User: What is the target?

Reply: It is a tail assembly chaperone from Corynebacterium, possibly a single domain of that protein.

User: Here are the starting sequences.

Target: MSAKVFTWTINNGPKAGKTITLPADPVNKLGVGFHRRHRKDSPEEQMWAQVEALADDKNLDLIDTLWPDEFSEFMEAWQGGSMGESNESSES

Binder, an 87-residue minibinder: NPIVAKLGKEFKAKLEELKKLSKEDRKKMLKIMKVATKIAMKNNQAMVDAGKAQGAKGEGLKEMIEYMEVIELLQENLATIEALYAQ

Predicted structure:
């Protein structure tokens, strides 16, 4: 059984047109031990710990190129796919 | 409470950074801050739900619930700040 994946095609910047690929459902993918270790981190620390734990070097390099506004949209789409995802993140 | 103090200090520092940004950049940073709080809530809620399903009532579970309560307050503050900056 293959793992469900989340994809995001970059809209802005030097990597526009390239695709970020990450595991879908990051909360369940990371497991209890990860969440316990980070339970005292600030929200931004938890966000980046999650990104760094799930993205390989190639995808981190792509994420690093995202414009701030696009990063927000990308993260909302990725997180929405794991809990109560709606079609609000249709085409960007 | 060290978690509350840490979260409050970091939130306040971030608000000071927002004051230095253009109106458009503040909107972008507020969206990122909102995403971060949503992730923190999801992570901690998953841990609380798992603990409750197994009948856990220990101090670790209480800490996660307290963390989530602080995050809810931060989310309310962010919504208020976002509305103010939209003017």
């Amino acid at each position: 059984m293959s793992a469900k994946v989340f994809t995001w095609t970059i809209n802005n910047g030097p990597k526009a047109g390239k695709t970020i690929t990450l595991p879908a459902d990051p909360v369940n993918k990371l497991g209890v031990g990860f969440h316990r270790r980070h339970r005292k981190d600030s929200p931004e620390e938890q966000m980046w710990a999650q990104v760094e734990a799930l993205a390989d070097d190639k995808n981190l390099d792509l994420i690093d190129t995202l414009w701030p506004d696009e990063f927000s949209e990308f993260m909302e789409a990725w997180q929405g796919g794991s809990m109560g995802e709606s079609n609000e993140s249709s085409e960007s | 409470n060290p978690i509350v103090a840490k979260l409050g200090k970091e939130f306040k520092a971030k608000l000071e950074e927002l004051k230095k940004l253009s109106k458009e950049d503040r909107k972008k940073m507020l969206k990122i801050m909102k995403v971060a709080t949503k992730i923190a809530m999801k992570n901690n809620q998953a841990m609380v739900d798992a603990g409750k399903a197994q009948g856990a009532k220990g101090e670790g579970l209480k800490e996660m619930i307290e963390y989530m309560e602080v995050i809810e307050l931060l989310q309310e503050n962010l919504a208020t700040i976002e509305a103010l900056y939209a003017q």

What is the site like?

Reply: It is mostly helical. The target offers nonpolar residues such as Pro43, Met47 and Met75, polar Gln50 and Gln79, acidic Glu44, Glu45 and Asp69, and a loop from Arg39 to Ser42. The binder's second helix makes most of the contacts. All structures and outcomes here are computed rather than measured. Each mutant is compared with the parent, the best design so far.

User: If we make Val35 to Thr and Thr37 to Leu in the binder, do we lose affinity?

Reply: No, predicted affinity is kept. Val35 rests against the target's Met75 and Glu76, while the similarly sized Thr touches Phe71, Ser72 and Met75 and hydrogen-bonds to Ser72. Position 37 meets the target's Pro43 either way. The parent stays.

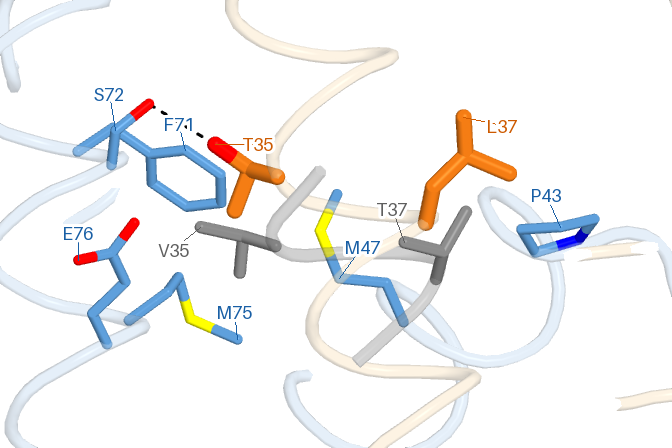
Val35 to Thr and Thr37 to Leu near the target's Pro43, Ser72 and Met75, with old side chains gray, new ones orange and target residues blue. In every panel, a dashed line is a polar contact in that particular model; the text counts only contacts that most of the models share.

User: If you tried Lys42 to Met with Tyr67 to Asn, what would you anticipate?

Reply: A large predicted decline. In the parent, Lys42 touches the target's Val27 and hydrogen-bonds to its Gln79 backbone, while Tyr67 bonds to Gln46 and the Asp41 backbone. Met cannot donate that bond and Asn has less reach, but the mutant cannot be placed reliably, so the cause is uncertain.

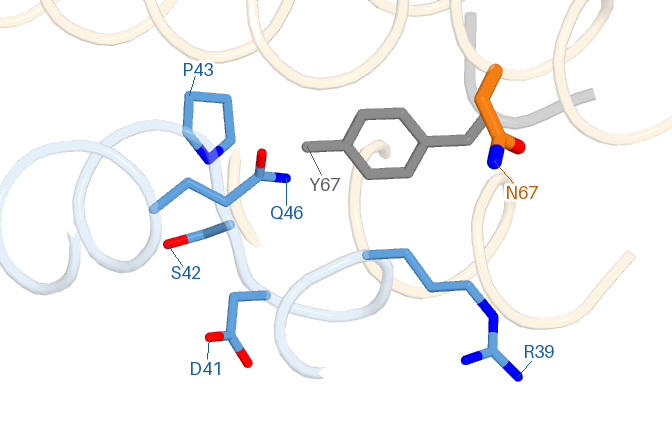
Tyr67 to Asn near the target's Asp41 and Gln46.

User: True or false: Met33 to Leu with Ala36 to Asp would boost affinity.

Reply: False; modelled affinity stays level. Position 33 hardly reaches the target in either form. Asp36 keeps alanine's contacts with the target's Pro43, Glu44 and Met47, and its negative charge beside Glu44 is surprisingly tolerated.

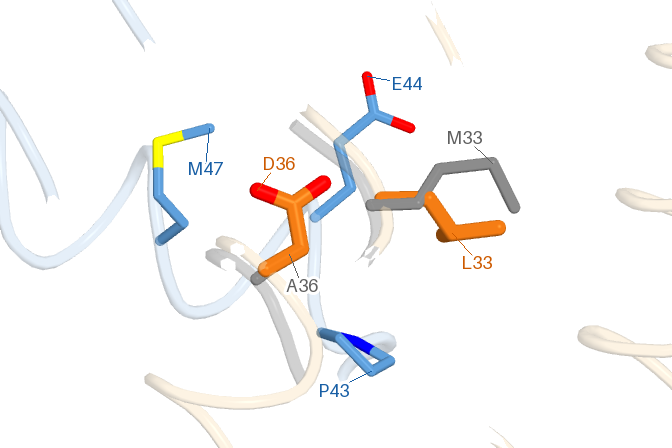
Ala36 to Asp and Met33 to Leu near the target's Pro43, Glu44 and Met47.

User: Up, down or flat: how does Ile39 to Tyr with Tyr67 to Arg affect binding?

Reply: Down, in the prediction. Tyr39 keeps isoleucine's contacts with the target's Met47 and Gln79 and adds a hydrogen bond to Gln50. Arg67 bonds to the target's Arg39 and Asp41 backbones but gives up Gln46, and the binder's Lys6 loses its salt bridge to Glu45. Either substitution could be responsible.

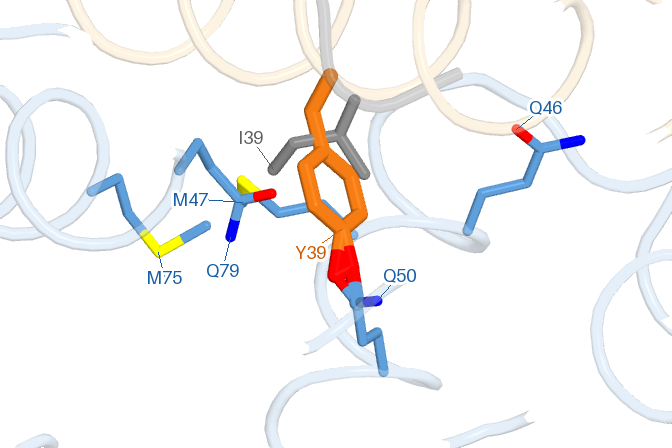
Ile39 to Tyr near the target's Met47, Gln50 and Gln79.

User: Do we lose affinity with Asn43 to Leu and Met47 to Tyr?

Reply: No, it is predicted to hold. Leu43 gives up asparagine's hydrogen bonds to the target's Gln46 and Gln50, but lies against Val27, His35 and Gln46 and bonds to His35 through its own backbone. Tyr47 keeps the target's Val32 and His35 and adds Arg36. Added packing may offset the lost bonds.

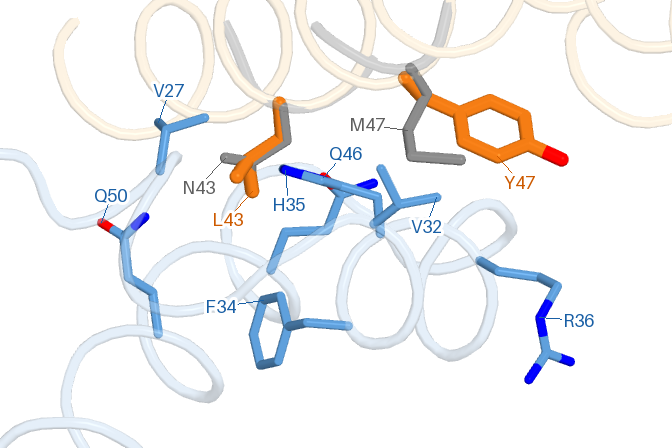
Asn43 to Leu and Met47 to Tyr near the target's Val32, His35 and Gln46.

User: What would you anticipate from Lys38 to Phe with Lys42 to Ile?

Reply: A decline in computed affinity. Position 38 goes from grazing the target's Glu76 to resting on Gly80. Ile42 touches the target's Met83, but loses the Val27 contact and the Gln79 backbone bond, which may be the costly part.

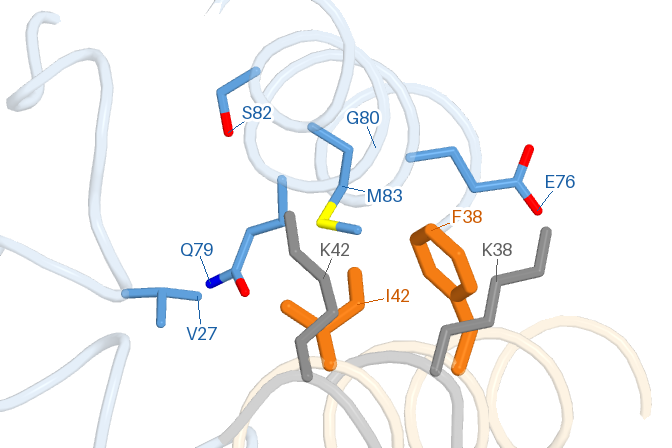
Lys42 to Ile and Lys38 to Phe near the target's Gln79, Gly80 and Met83.

User: True or false: Ile3 to Val with Leu7 to Ile would raise affinity.

Reply: False; predicted affinity is about the same. Val3 sits more firmly against the target's Lys40, while Ile7 loosens leucine's contact with Ser42. The binder's Glu63 also loses its salt bridge to the target's Arg39, apparently at little cost.

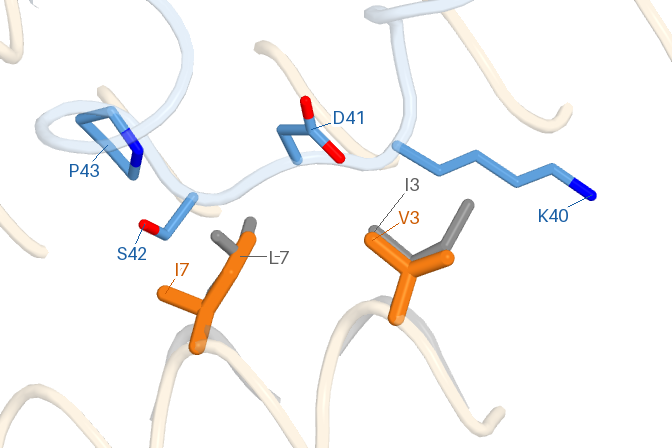
Leu7 to Ile and Ile3 to Val near the target's Lys40 and Ser42.

User: Up, down or flat for Glu10 to Phe with Lys42 to Tyr?

Reply: Sharply down, as modelled. Aromatic rings replace the side chains that hydrogen-bond to the target's Ser42 and Gln79 backbone. No dependable binding arrangement emerges, so the new contacts are unknown.

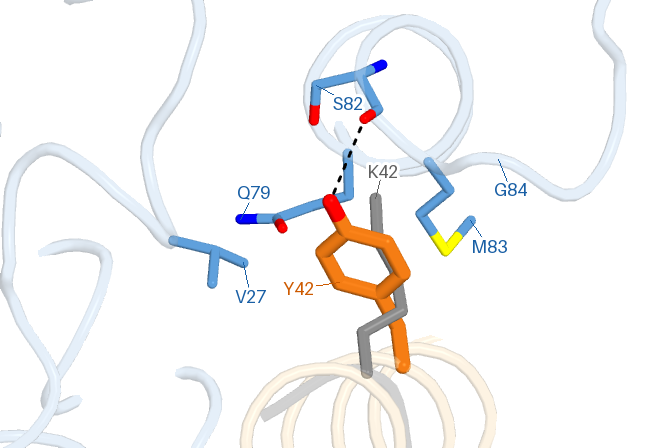
Lys42 to Tyr near the target's Val27, Gln79 and Met83.

User: If we make Glu10 to Lys and Lys52 to Ile, do we lose affinity?

Reply: No, we gain a great deal of predicted affinity. Glu10 bonds to the target's Ser42 but sits near the like-charged Glu45. Lys10 forms a salt bridge with Glu45, taking over from the binder's Lys6, and also touches Ser42 and bonds to the Lys40 backbone. Position 52 makes no lasting contact, so the charge reversal is the likelier cause. Both substitutions enter the new parent.

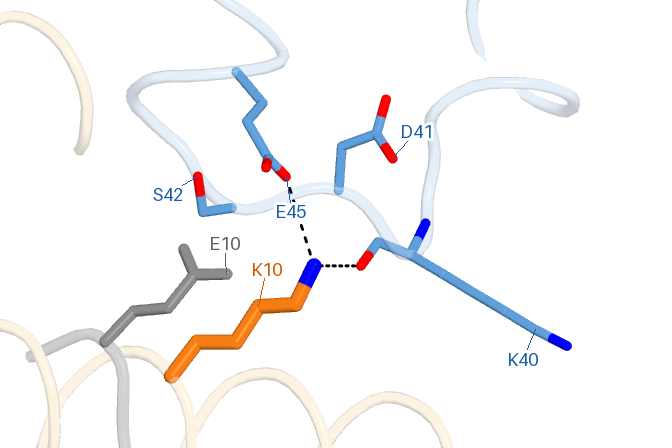
Glu10 to Lys near the target's Lys40, Ser42 and Glu45.

User: What would you expect from Lys31 to Arg with Asn43 to Thr?

Reply: A predicted improvement. Arg31 trades lysine's salt bridge with the target's Asp69 for one with Glu73, and touches Ser72. Thr43 stays against the target's His35 but bonds to Gln50, whereas Asn in this parent bonds to Gln46. The binder's Met47 also gains contact with the target's Arg36. This pair alone cannot apportion the credit, and both are carried forward.

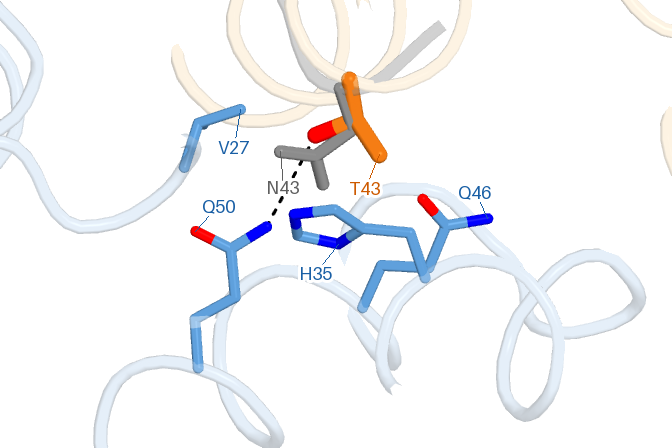
Asn43 to Thr near the target's His35, Gln46 and Gln50.

User: True or false: Gln75 to Glu with Thr80 to Ile would strengthen binding.

Reply: False; computed binding stays level. Both positions are in the binder's third helix and make no sustained target contact before or after.

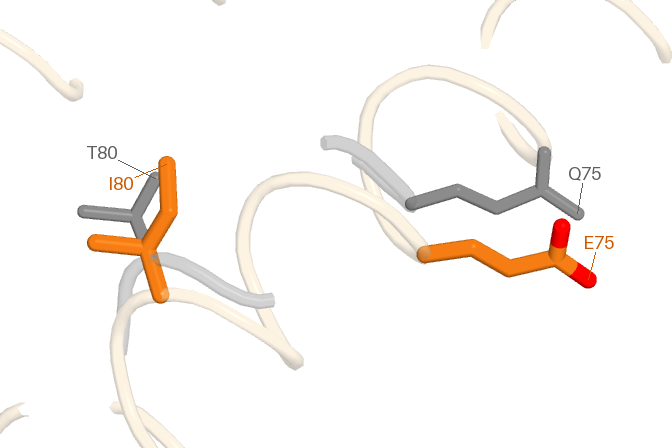
Gln75 to Glu and Thr80 to Ile, with no target residue close enough to draw.

User: Up, down or flat for Arg31 to Lys with Glu82 to Lys?

Reply: Flat, by prediction. Lys31 leaves the target's Ser72 and Glu73 and pairs with Asp69 again, so one salt bridge seems to replace another. Position 82 stays out of contact. The parent keeps Arg31.

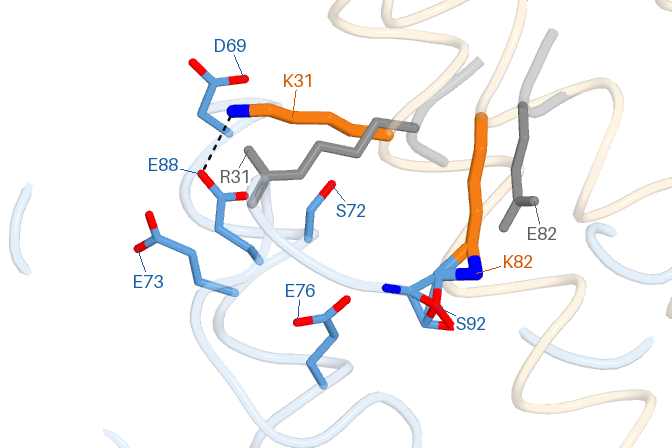
Arg31 to Lys and Glu82 to Lys, with the target's Asp69, Ser72 and Glu73.

User: Do we lose affinity with Gly8 to Ser and Arg31 to Lys?

Reply: No, modelled affinity is kept. Position 8 has no regular target contact, and Lys31 again swaps the target's Glu73 for Asp69. Either basic residue seems to suit this acidic patch, which points to Thr43 as the source of the earlier gain.

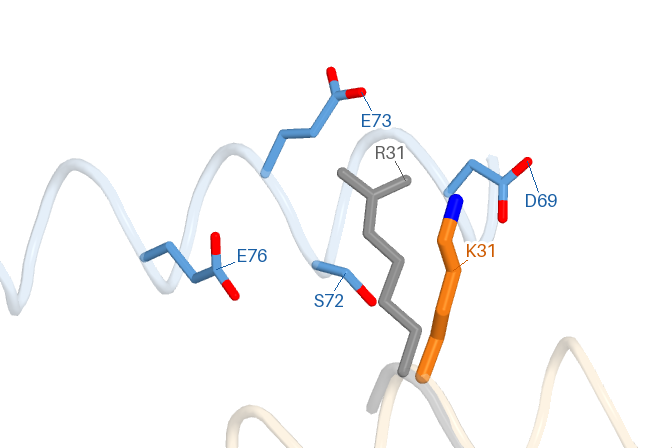
Arg31 to Lys near the target's Asp69 and Glu73.

User: What would you anticipate from Ile3 to Tyr with Ile39 to Asn?

Reply: Essentially no predicted change. Tyr3 keeps its contact with the target's Arg39, adds a hydrogen bond to it and reaches Lys40, although the binder's Lys10 loses its backbone bond there. Asn39 trades packing against the target's Met47 for bonds to Gln50 and Gln79. The gains and losses may cancel.

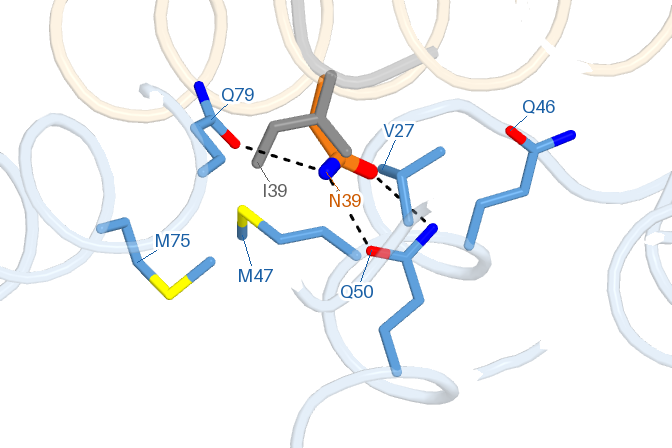
Ile39 to Asn near the target's Met47, Gln50 and Gln79.

User: True or false: Lys42 to Arg with Leu74 to His would boost affinity.

Reply: False; predicted affinity goes down. Arg42 keeps the target's Val27 contact and Gln79 backbone bond and adds Met83. His74 presses against the target's Pro43, which leucine only brushes. These contacts do not explain the decline.

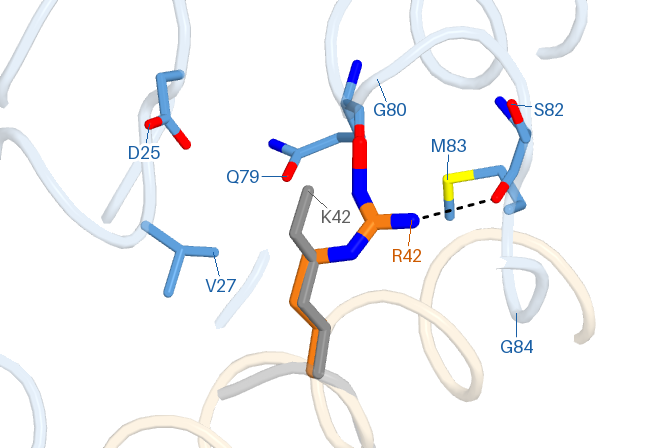
Lys42 to Arg near the target's Val27, Gln79 and Met83.

User: Up, down or flat for Arg31 to Tyr with Ile39 to His?

Reply: Far down, as computed. Tyr31 still touches the target's Ser72 but cannot form a salt bridge. His39 leaves the target's Met47 and bonds to Gln50 and Gln79. Asn39 makes a similar trade without a net penalty, so the lost charge at 31 or the ring's bulk at 39 may be responsible.

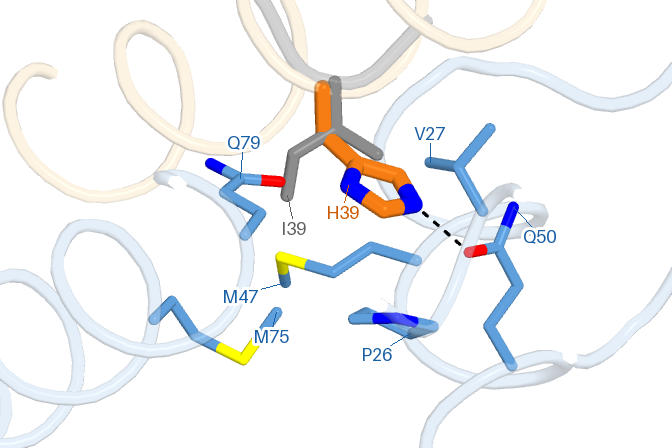
Ile39 to His near the target's Met47, Gln50 and Gln79.

User: If we make Lys10 to Glu and Thr43 to Asn, do we lose affinity?

Reply: Yes, predicted affinity falls. Glu10 only skims the target's Ser42, losing the Glu45 salt bridge and the Lys40 backbone bond, though the binder's Lys6 picks up the latter. Asn43 bonds to the target's Gln46 instead of Gln50. Both reversions may contribute.

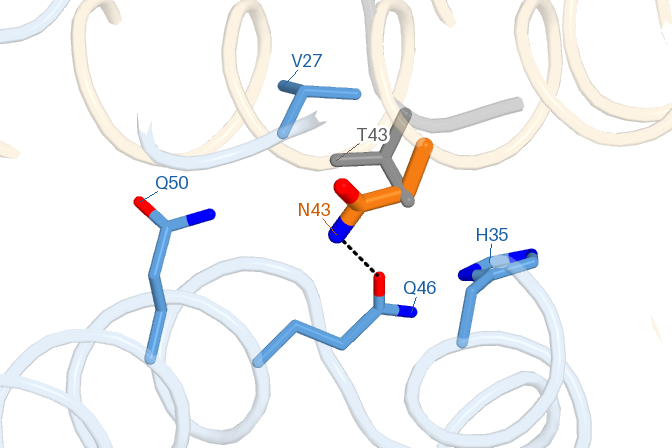
Thr43 to Asn near the target's His35, Gln46 and Gln50.

User: What would you expect from Thr43 to Asn with Glu82 to Lys?

Reply: A modelled decline. Asn43 bonds to the target's His35 and Gln46 but not Gln50, and the binder's Met47 loses the target's Arg36. Lys82 makes no lasting contact and appears harmless alongside Lys31, so losing Thr43 is the probable cause.

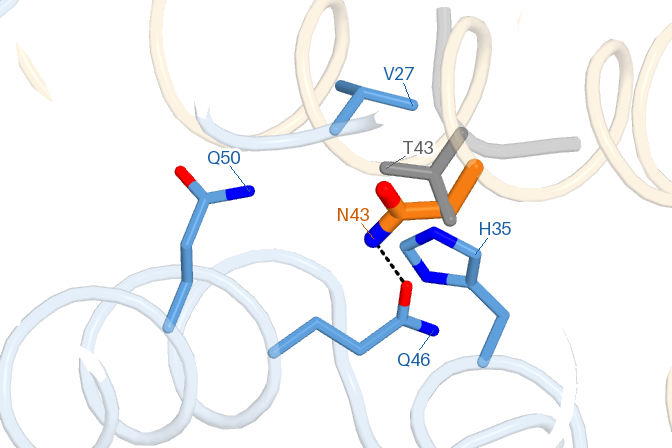
Thr43 to Asn beside the target's His35, Gln46 and Gln50.

User: Which design is best overall?

Reply: The one carrying Glu10 to Lys, Lys31 to Arg, Asn43 to Thr and Lys52 to Ile. It is predicted to bind far better than the start, with a confidently modelled interface.

Its sequence is: NPIVAKLGKKFKAKLEELKKLSKEDRKKMLRIMKVATKIAMKTNQAMVDAGIAQGAKGEGLKEMIEYMEVIELLQENLATIEALYAQ

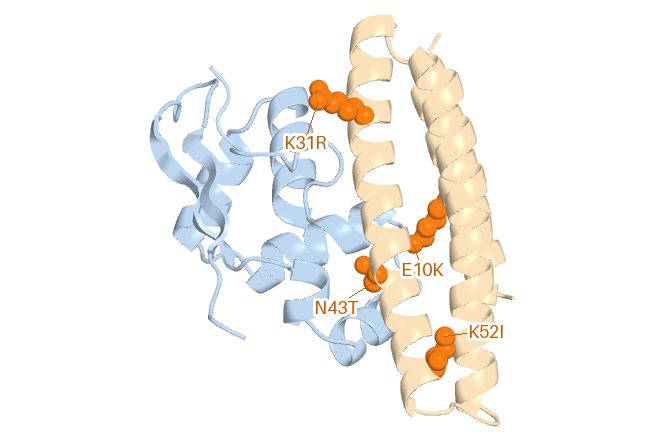
The final complex, with the target pale blue, the binder pale orange and the substituted side chains as orange spheres.

User: What does this target want from a binder?

Reply: The predictions favor positive charge facing its acidic residues: Lys at binder position 10 for Glu45, and Arg or Lys at 31 for Glu73 or Asp69. At 43 they favor Thr over Asn, set against the target's His35 and bonded to Gln50. They also favor keeping Lys42 at the target's Gln79 backbone, since every mutant replacing it fares worse, though each carries a second substitution.

The binder's Val35, Ala36, Ile39 and Ala40 supply compact nonpolar packing across the target's Pro43, Met47 and Met75, with some tolerance for small polar replacements. Its Met47 covers the target's Val32, His35 and Arg36, and its Tyr67 rests on Arg39.

The predictions argue against Glu at 10 and, less certainly because the substitutions come in pairs, against rings at 10, 31 or 39 and against replacing Tyr67. Extra hydrogen bonds alone do not ensure better predicted binding.